The binder in this study covered a mixed surface on an SMI1/KNR4 family protein from Bacteroidales, possibly a single domain of the full protein. Helices in the target supplied phenylalanine, tyrosine and leucine side chains, strands added more aromatic rings, and the loops between them mingled nonpolar residues with charged ones. The binder was a helical miniprotein of 70 residues.

Target sequence: MTAAQFVTAIREITPDESKFTKMPEGFAQIYLDELFIGNKSIHTNVEPENAIIDLMSNYDVSKLIIMIFSFNKSNELKETEPFTFFGWREAFPLAIHKATGEIVEIDWADDNCIVSYIAKDQQSYLDLLFALQENSLSTLFSDRQKWSTEQLAEIAGGSKYQPHLTDLLS

Starting binder: MPSEVFRKLVERLDRRLEFYEKYNGHRSKRAFEAYIRHIFLKFFKGLDDEDFREFNRLFAEYREKLDALR

Structure prediction before any mutation:
């Protein structure tokens, strides 16, 4: 999905605090605060295929966390020759591989070392994040997951992107 | 007595907190906050009312320890 589609989709599925019952004190507020996506007053034209760059340039995602995935602040993108660093899986850096367009996790101690393949491109990464958020809501408010690990891998671009999902979901 | 599901939940959180207390690198606080939520949701449906009361107290303790992380 594009950046604008992703923002609309996240806002549409985000429940009211009143939907949370039997939660630890403060949990619902933190959960909802971490789904907040802000607007920016300045708009930059970005090609739709550059969905992560568009999202970070044109929206405030500094508070957005889906499961353990988060974003840098929009003006803190580290660049190396092969990689544009945009976010995090837990405390570990995520980057766009410039040559392939893939979303990859880079070793925190060696910024030339790919340790995981996350998604095939920027739009597929947003598709994956949205699907993961749908599963998170299903855990809270339903008896079944919407997406299996294999379906999430297909959303991310195929079986190449499944190993990190197996770890995440175990 | 806390259930086995609750004990496993706490074990996973304590182990990960130990990692972040030693690592304590950039974004350790935010990373562990997200981890608590993620792991709690994995165990959520297996918790009984007693587990919930105990986790509510324990959650406050984790939040205090988070304040010491970067």
């Amino acid at each position: 999905m594009t950046a604008a589609q992703f923002v609309t989709a996240i806002r549409e599925i985000t429940p009211d605090e009143s939907k949370f019952t039997k939660m630890p004190e403060g949990f619902a507020q933190i959960y909802l605060d971490e789904l907040f996506i802000g607007n920016k007053s300045i708009h930059t034209n970005v090609e739709p295929e550059n969905a992560i760059i568009d999202l970070m340039s044109n929206y405030d995602v500094s508070k957005l966390i889906i499961m353990i995935f988060s974003f840098n602040k929009s003006n803190e993108l580290k660049e190396t020759e092969p990689f544009t660093f945009f976010g995090w899986r837990e405390a570990f850096p995520l980057a766009i591989h410039k040559a392939t367009g893939e979303i990859v996790e880079i070793d925190w101690a060696d910024d030339n070392c790919i340790v995981s393949y996350i998604a095939k491109d920027q739009q597929s990464y947003l598709d994956l994040l949205f699907a993961l958020q749908e599963n998170s809501l299903s855990t809270l408010f339903s008896d079944r997951q919407k997406w299996s690990t294999e379906q999430l891998a297909e959303i991310a671009g195929g079986s190449k992107y499944q190993p990190h999902l197996t770890d995440l979901l175990s | 007595m806390p259930s086995e599901v609750f004990r496993k939940l706490v074990e996973r959180l304590d182990r990960r907190l130990e990692f972040y207390e030693k690592y304590n690198g950039h974004r350790s606080k935010r990373a562990f906050e997200a981890y608590i939520r993620h792991i709690f949701l994995k165990f959520f449906k297996g918790l009984d009312d007693e587990d919930f009361r105990e986790f509510n107290r324990l959650f406050a303790e984790y939040r205090e320890k988070l304040d010491a992380l970067r």

All the structures and binding effects described here were computed, so experiments might tell a different story. A script chose substitutions in the binder, and each mutant was built on the running best and compared with it.

The first mutant was His38Ile, in the binder's second helix. The histidine had rested against the target's Ile68 and Leu168 and hydrogen-bonded to the Leu168 backbone. Predicted binding was far weaker, and the mutant could not be placed on the target with confidence. Isoleucine has neither a flat ring nor a polar group, and either loss may have mattered.

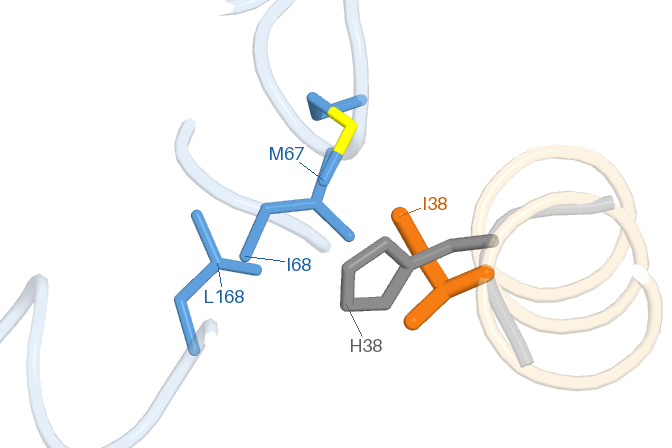
His38Ile beside the target's Met67, Ile68 and Leu168, with the old side chain in gray, the new one in orange and target residues in blue. Each close-up shows one of several predicted models, with close polar atoms joined by dashes; some don't hold up in repeat predictions, and the text doesn't count them.

Phe52Trp/Phe55His altered the third helix, where the binder's Phe52 lay against the target's Lys22 and Met23, and its Phe55 against the target's Pro24. This pair ranked far worse, again with no reliable bound arrangement. A larger ring and a more polar one may have fitted this target loop poorly, but their effects could not be separated.

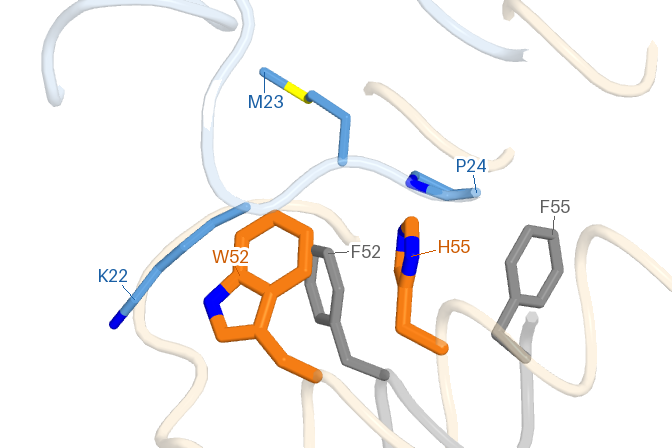
Phe52Trp/Phe55His near the target's Lys22, Met23 and Pro24.

Arg30Lys replaced a second-helix arginine that touched the target's Ile65 and hydrogen-bonded to the backbone of its Ser62. The ranking was about the same, and the starting design stayed in place. Lysine kept the hydrogen bond but left Ile65, suggesting that this bit of packing contributed little.

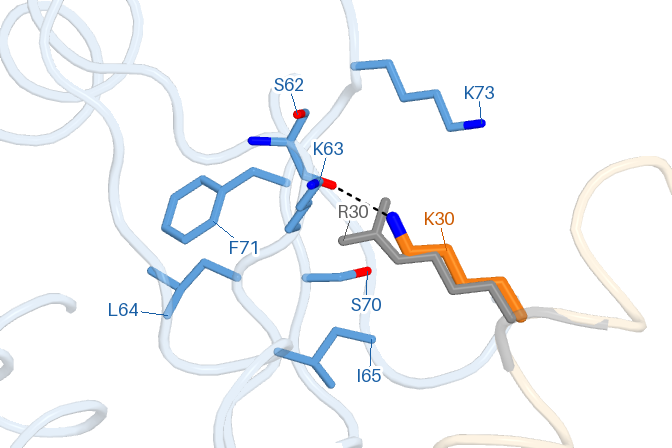
Arg30Lys with target residues including Ser62, Ile65 and Ser70.

His26Pro/Ala34Ile combined a change in the loop after the first helix with one in the second helix. The histidine had leaned on the target's Trp88, and the alanine on its Ile65. Predicted binding was stronger, and this became the running best. The proline made no consistent target contact, while the isoleucine reached both Ile65 and Ile68. The binder's Arg27 also gained a hydrogen bond to the target's Glu90 backbone, and its Arg30 a salt bridge to the target's Glu34. Fuller nonpolar packing or a stiffer loop could each have helped.

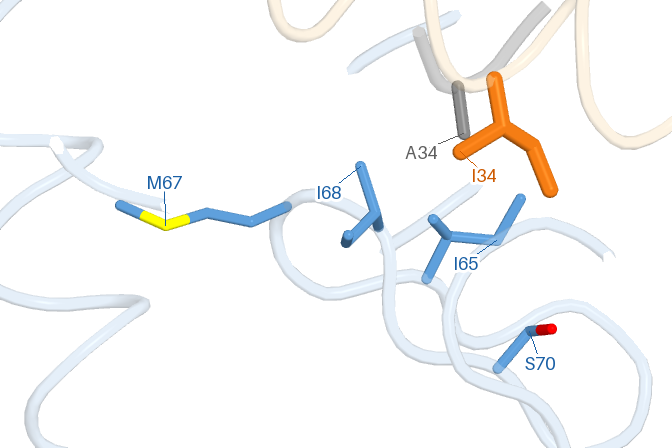
Ala34Ile among the target's Ile65, Met67, Ile68 and Ser70.

In Arg16Gln/Phe52His, the first-helix arginine had formed a salt bridge with the target's Glu90, while the phenylalanine by now only grazed the target's Lys22. The mutant ranked worse. Glutamine still hydrogen-bonded to Glu90, and histidine stayed at the fringe of Lys22, but the binder's Phe19 came off the target's Phe92. Giving up the charge pair was a plausible cost, though the histidine may have shared the blame.

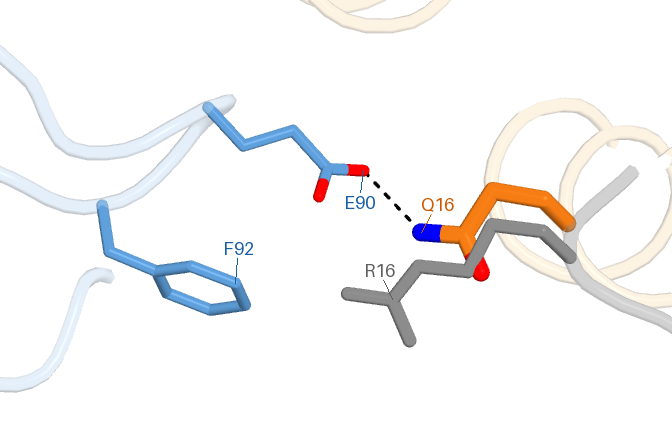
Arg16Gln beside the target's Glu90 and Phe92.

His38Glu/Lys45Glu put acidic residues into the second helix. The histidine had contacted the target's Met67, Ile68 and Leu168. The lysine had lain along the target's Leu140, hydrogen-bonded to its Ser142 backbone and paired with its Asp143. Modelled binding weakened sharply. The binder's Glu38 lost Leu168, and its Glu45 only brushed Leu140 and Asp143. One carboxylate now sat among nonpolar groups and the other near a like charge, both probably unfavorable.

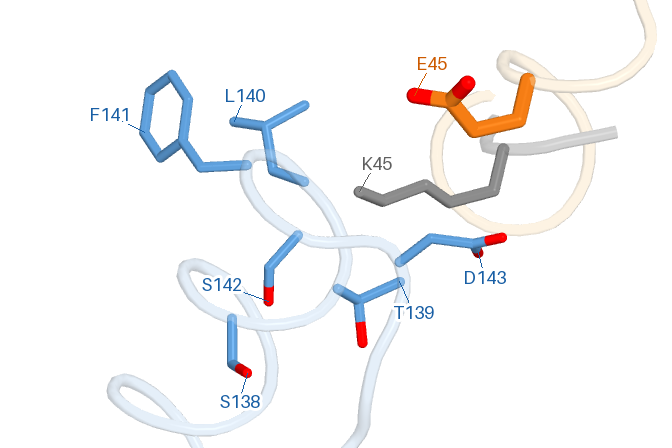
Lys45Glu along the target stretch from Ser138 to Asp143.

Arg27Trp changed a loop arginine that lay on the target's Trp88 and hydrogen-bonded to its Ser70 and the backbone of its Glu90. It ranked worse. Tryptophan packed against Trp88 and the target's Lys73 but made neither hydrogen bond, and the binder's Arg30 lost its salt bridge. The site seemed to reward arginine's ability to pack and donate hydrogen bonds at once.

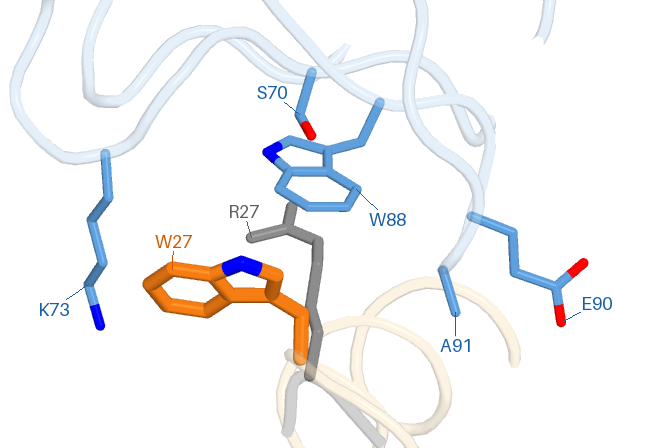
Arg27Trp with the target's Ser70, Lys73, Trp88, Glu90 and Ala91.

Next came Arg16Lys/Tyr23Arg. The arginine had been paired with the target's Glu90, and the loop tyrosine had rested on the target's Trp108. With stronger predicted binding, this mutant took over as the running best. Lysine kept the salt bridge and also packed along Glu90. The new arginine stayed on Trp108 and added a salt bridge to the target's Asp107, while the binder's Phe19 also reached Trp108. An aromatic ring beside an acid is a natural home for arginine, although neither substitution was tested alone.

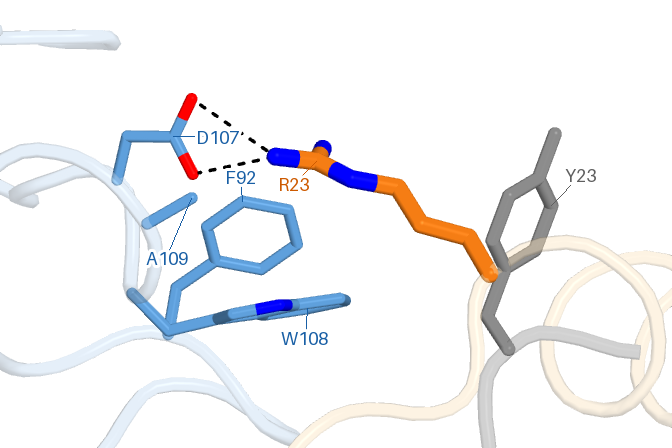
Tyr23Arg near the target's Phe92, Asp107, Trp108 and Ala109.

Lys42Asp/Phe52Tyr replaced a second-helix lysine hydrogen-bonded to the backbone of the target's last residue, Ser170, and a phenylalanine then touching the target's Pro24. The result ranked far worse. Aspartate found no lasting contact. Tyrosine packed on the target's Met23 and Pro24 and hydrogen-bonded to the Met23 backbone, but the binder's Phe40 lost the target's Pro24 and Phe27. A short acid probably suited the backbone oxygens at the chain end poorly, and the tyrosine may also have disturbed nearby packing.

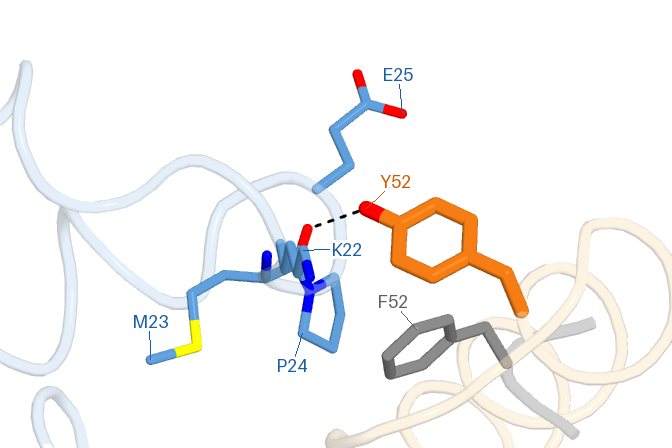
Phe52Tyr against the target's Lys22, Met23, Pro24 and Glu25.

Ala31Tyr enlarged a second-helix residue that sat against the target's Glu90 and Ala91. Predicted binding was much weaker. The tyrosine kept those contacts, added the target's Trp88 and hydrogen-bonded to its Ser70. However, the binder's Arg27 lost its hydrogen bonds, and its Ile34 left the target's Ile68. The ring apparently made its own contacts by crowding out its neighbors.

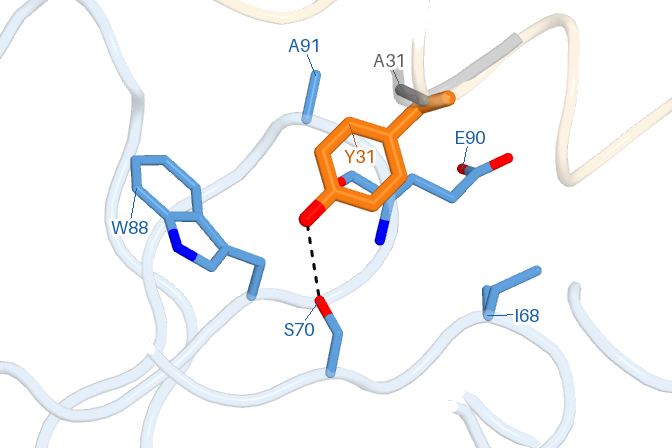
Ala31Tyr amid the target's Ile68, Ser70, Trp88, Glu90 and Ala91.

Phe52Ile changed only the third-helix phenylalanine lying on the target's Pro24. It ranked better and became the running best. Isoleucine kept that contact, and the binder's Phe44 gained one with the target's Lys22. The compact, branched side chain may have let its surroundings settle against the loop, though the contacts explained the gain only in part.

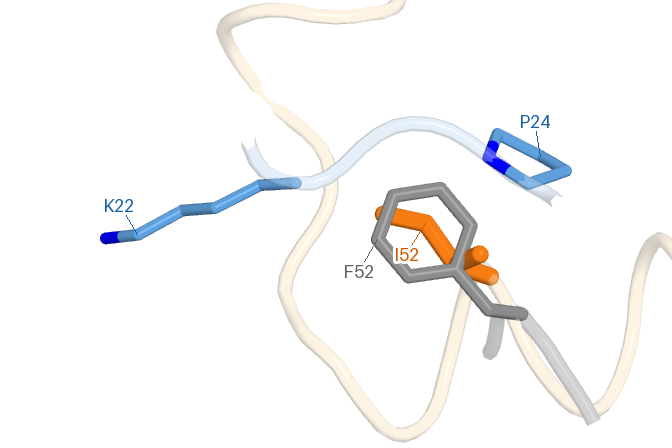
Phe52Ile beside the target's Lys22 and Pro24.

Ala31Ile returned to the alanine facing the target's Glu90 and Ala91. Computed binding was far weaker. Isoleucine touched the same residues, but the binder's Phe19 lost the target's Phe92 and its Arg12 lost a hydrogen bond to the target's Ser170 backbone, while new contacts formed around the target's Lys22 and Pro24. As with tyrosine, extra bulk here seemed to displace other parts of the binder.

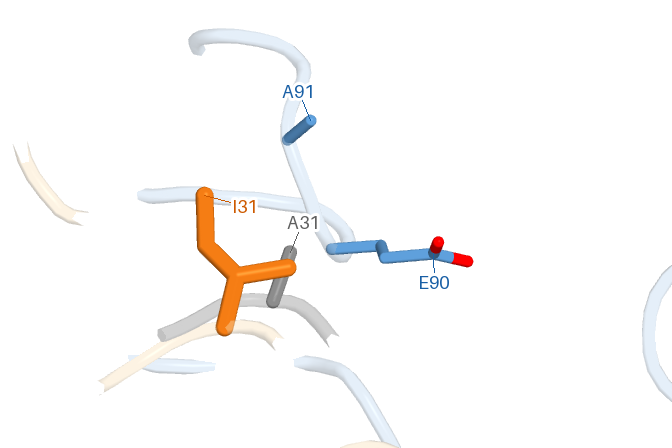
Ala31Ile facing the target's Glu90 and Ala91.

Gly25Thr/Lys42Arg involved a loop glycine that just skimmed the target's Trp108 and the lysine bonded to the backbone of the target's Leu169 and Ser170. This mutant ranked worse. Threonine packed on Trp108, and arginine extended the hydrogen bonding to the target's Leu168. Yet the binder's Phe19 and Pro26 both lost Trp108, and its Arg23 lost the salt bridge to Asp107. Those losses clustered around the threonine, hinting that the loop needed glycine's small size or flexibility, though the arginine could not be cleared.

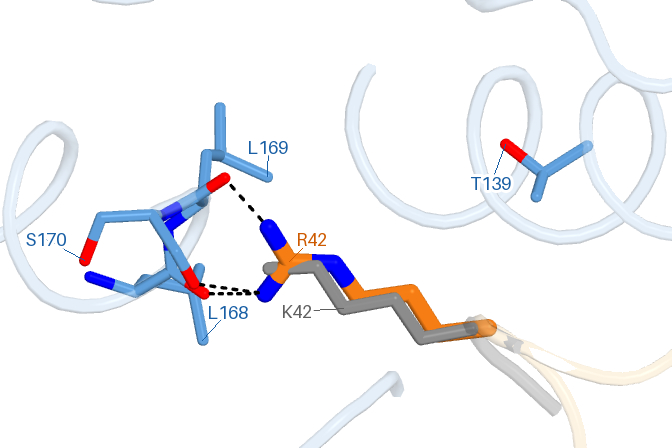
Lys42Arg with the target's Thr139, Leu168, Leu169 and Ser170.

In Arg27His/Ile52Leu, the arginine had packed on the target's Trp88 and Ala91 while bonding to its Ser70 and Glu90 backbone, and the isoleucine had touched the target's Pro24. Predicted binding fell steeply. Histidine retained only Trp88, and leucine shifted to the target's Lys22. The binder's Phe19 also lost both the target's Phe92 and Trp108. Histidine was probably too short to do arginine's job, but leucine's different shape may have counted too.

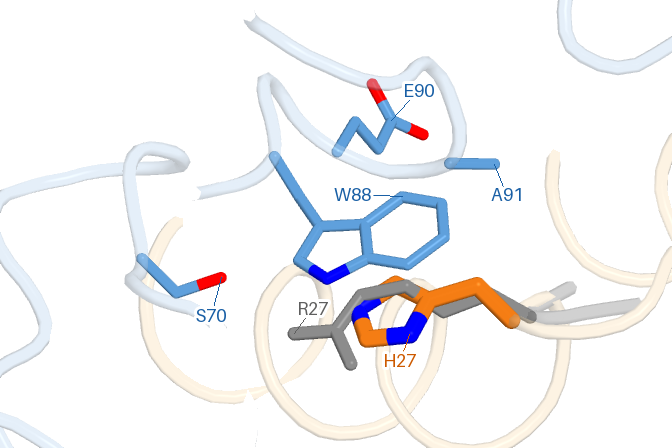
Arg27His near the target's Ser70, Trp88, Glu90 and Ala91.

Phe40Leu trimmed a second-helix residue resting on the target's Pro24 and Phe27. The ranking hardly moved, so phenylalanine was retained. Leucine kept only Phe27, which suggested that a smaller nonpolar side chain was enough here.

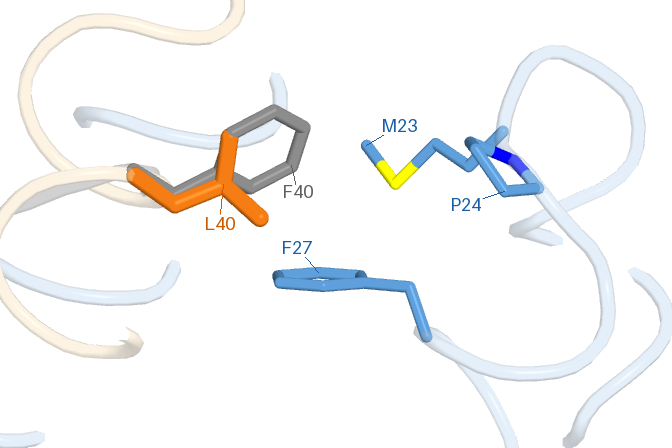
Phe40Leu beside the target's Met23, Pro24 and Phe27.

Tyr20Ile/Arg27Glu replaced a first-helix tyrosine that hydrogen-bonded to the target's Glu90 and touched its Ala91, along with the arginine spanning the target's Ser70, Trp88, Glu90 and Ala91. It ranked worse. Isoleucine made no persistent contact. Glutamate stayed on Trp88 and paired with the target's Lys73, but the binder's Arg23 and Arg30 lost their salt bridges. The new charge pair apparently could not repay the polar contacts lost across the two substitutions.

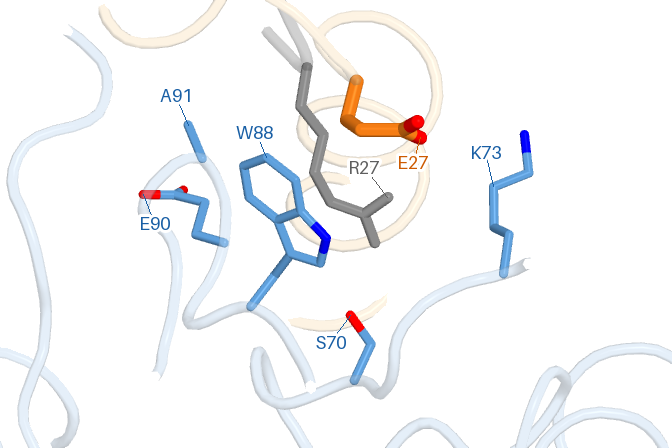
Arg27Glu with the target's Ser70, Lys73, Trp88, Glu90 and Ala91.

The best design overall carried Arg16Lys/Tyr23Arg/His26Pro/Ala34Ile/Phe52Ile. It ranked far better than the start, with a confidently predicted interface.

Final binder: MPSEVFRKLVERLDRKLEFYEKRNGPRSKRAFEIYIRHIFLKFFKGLDDEDIREFNRLFAEYREKLDALR

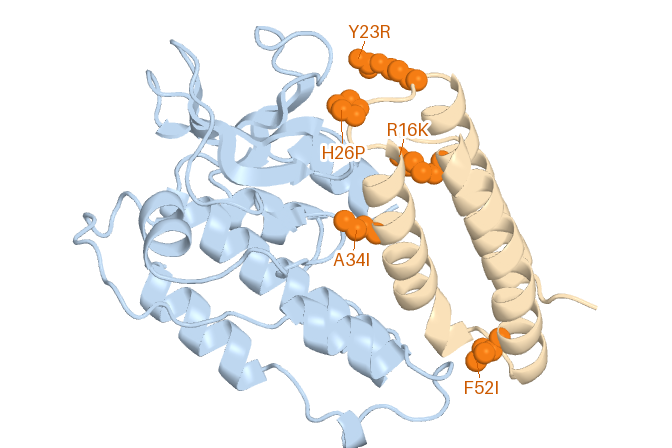
The final complex, with the target in pale blue, the binder in pale orange and the side chains that differ from the start as orange spheres.

For this target, the predictions favored positive side chains that could pack as well as make polar contacts. The binder's Arg27, over the target's Trp88 and Ser70, had the most direct support. Less certain, because they were only changed in pairs, were binder Lys16 and Tyr20 at the target's Glu90, binder Arg23 at its Asp107 and Trp108, binder Lys42 at its chain end and binder Lys45 near its Asp143. Glycine at binder position 25 and proline at 26 belonged to the favored loop, with the same caveat.

Elsewhere, the predictions favored a close match of size and shape: alanine at binder position 31 against the target's Glu90 and Ala91, histidine at 38 against its Met67 and Ile68, and isoleucine at 52 against its Pro24. Isoleucine at 34, on the target's Ile65, was part of a favorable pair. Binder position 30 tolerated lysine, and position 40 leucine. The changes to avoid were bulk at 31, replacement of Arg27 or His38, and probably acids at 42 or 45, as well as any new contact that came at the expense of the binder's existing ones.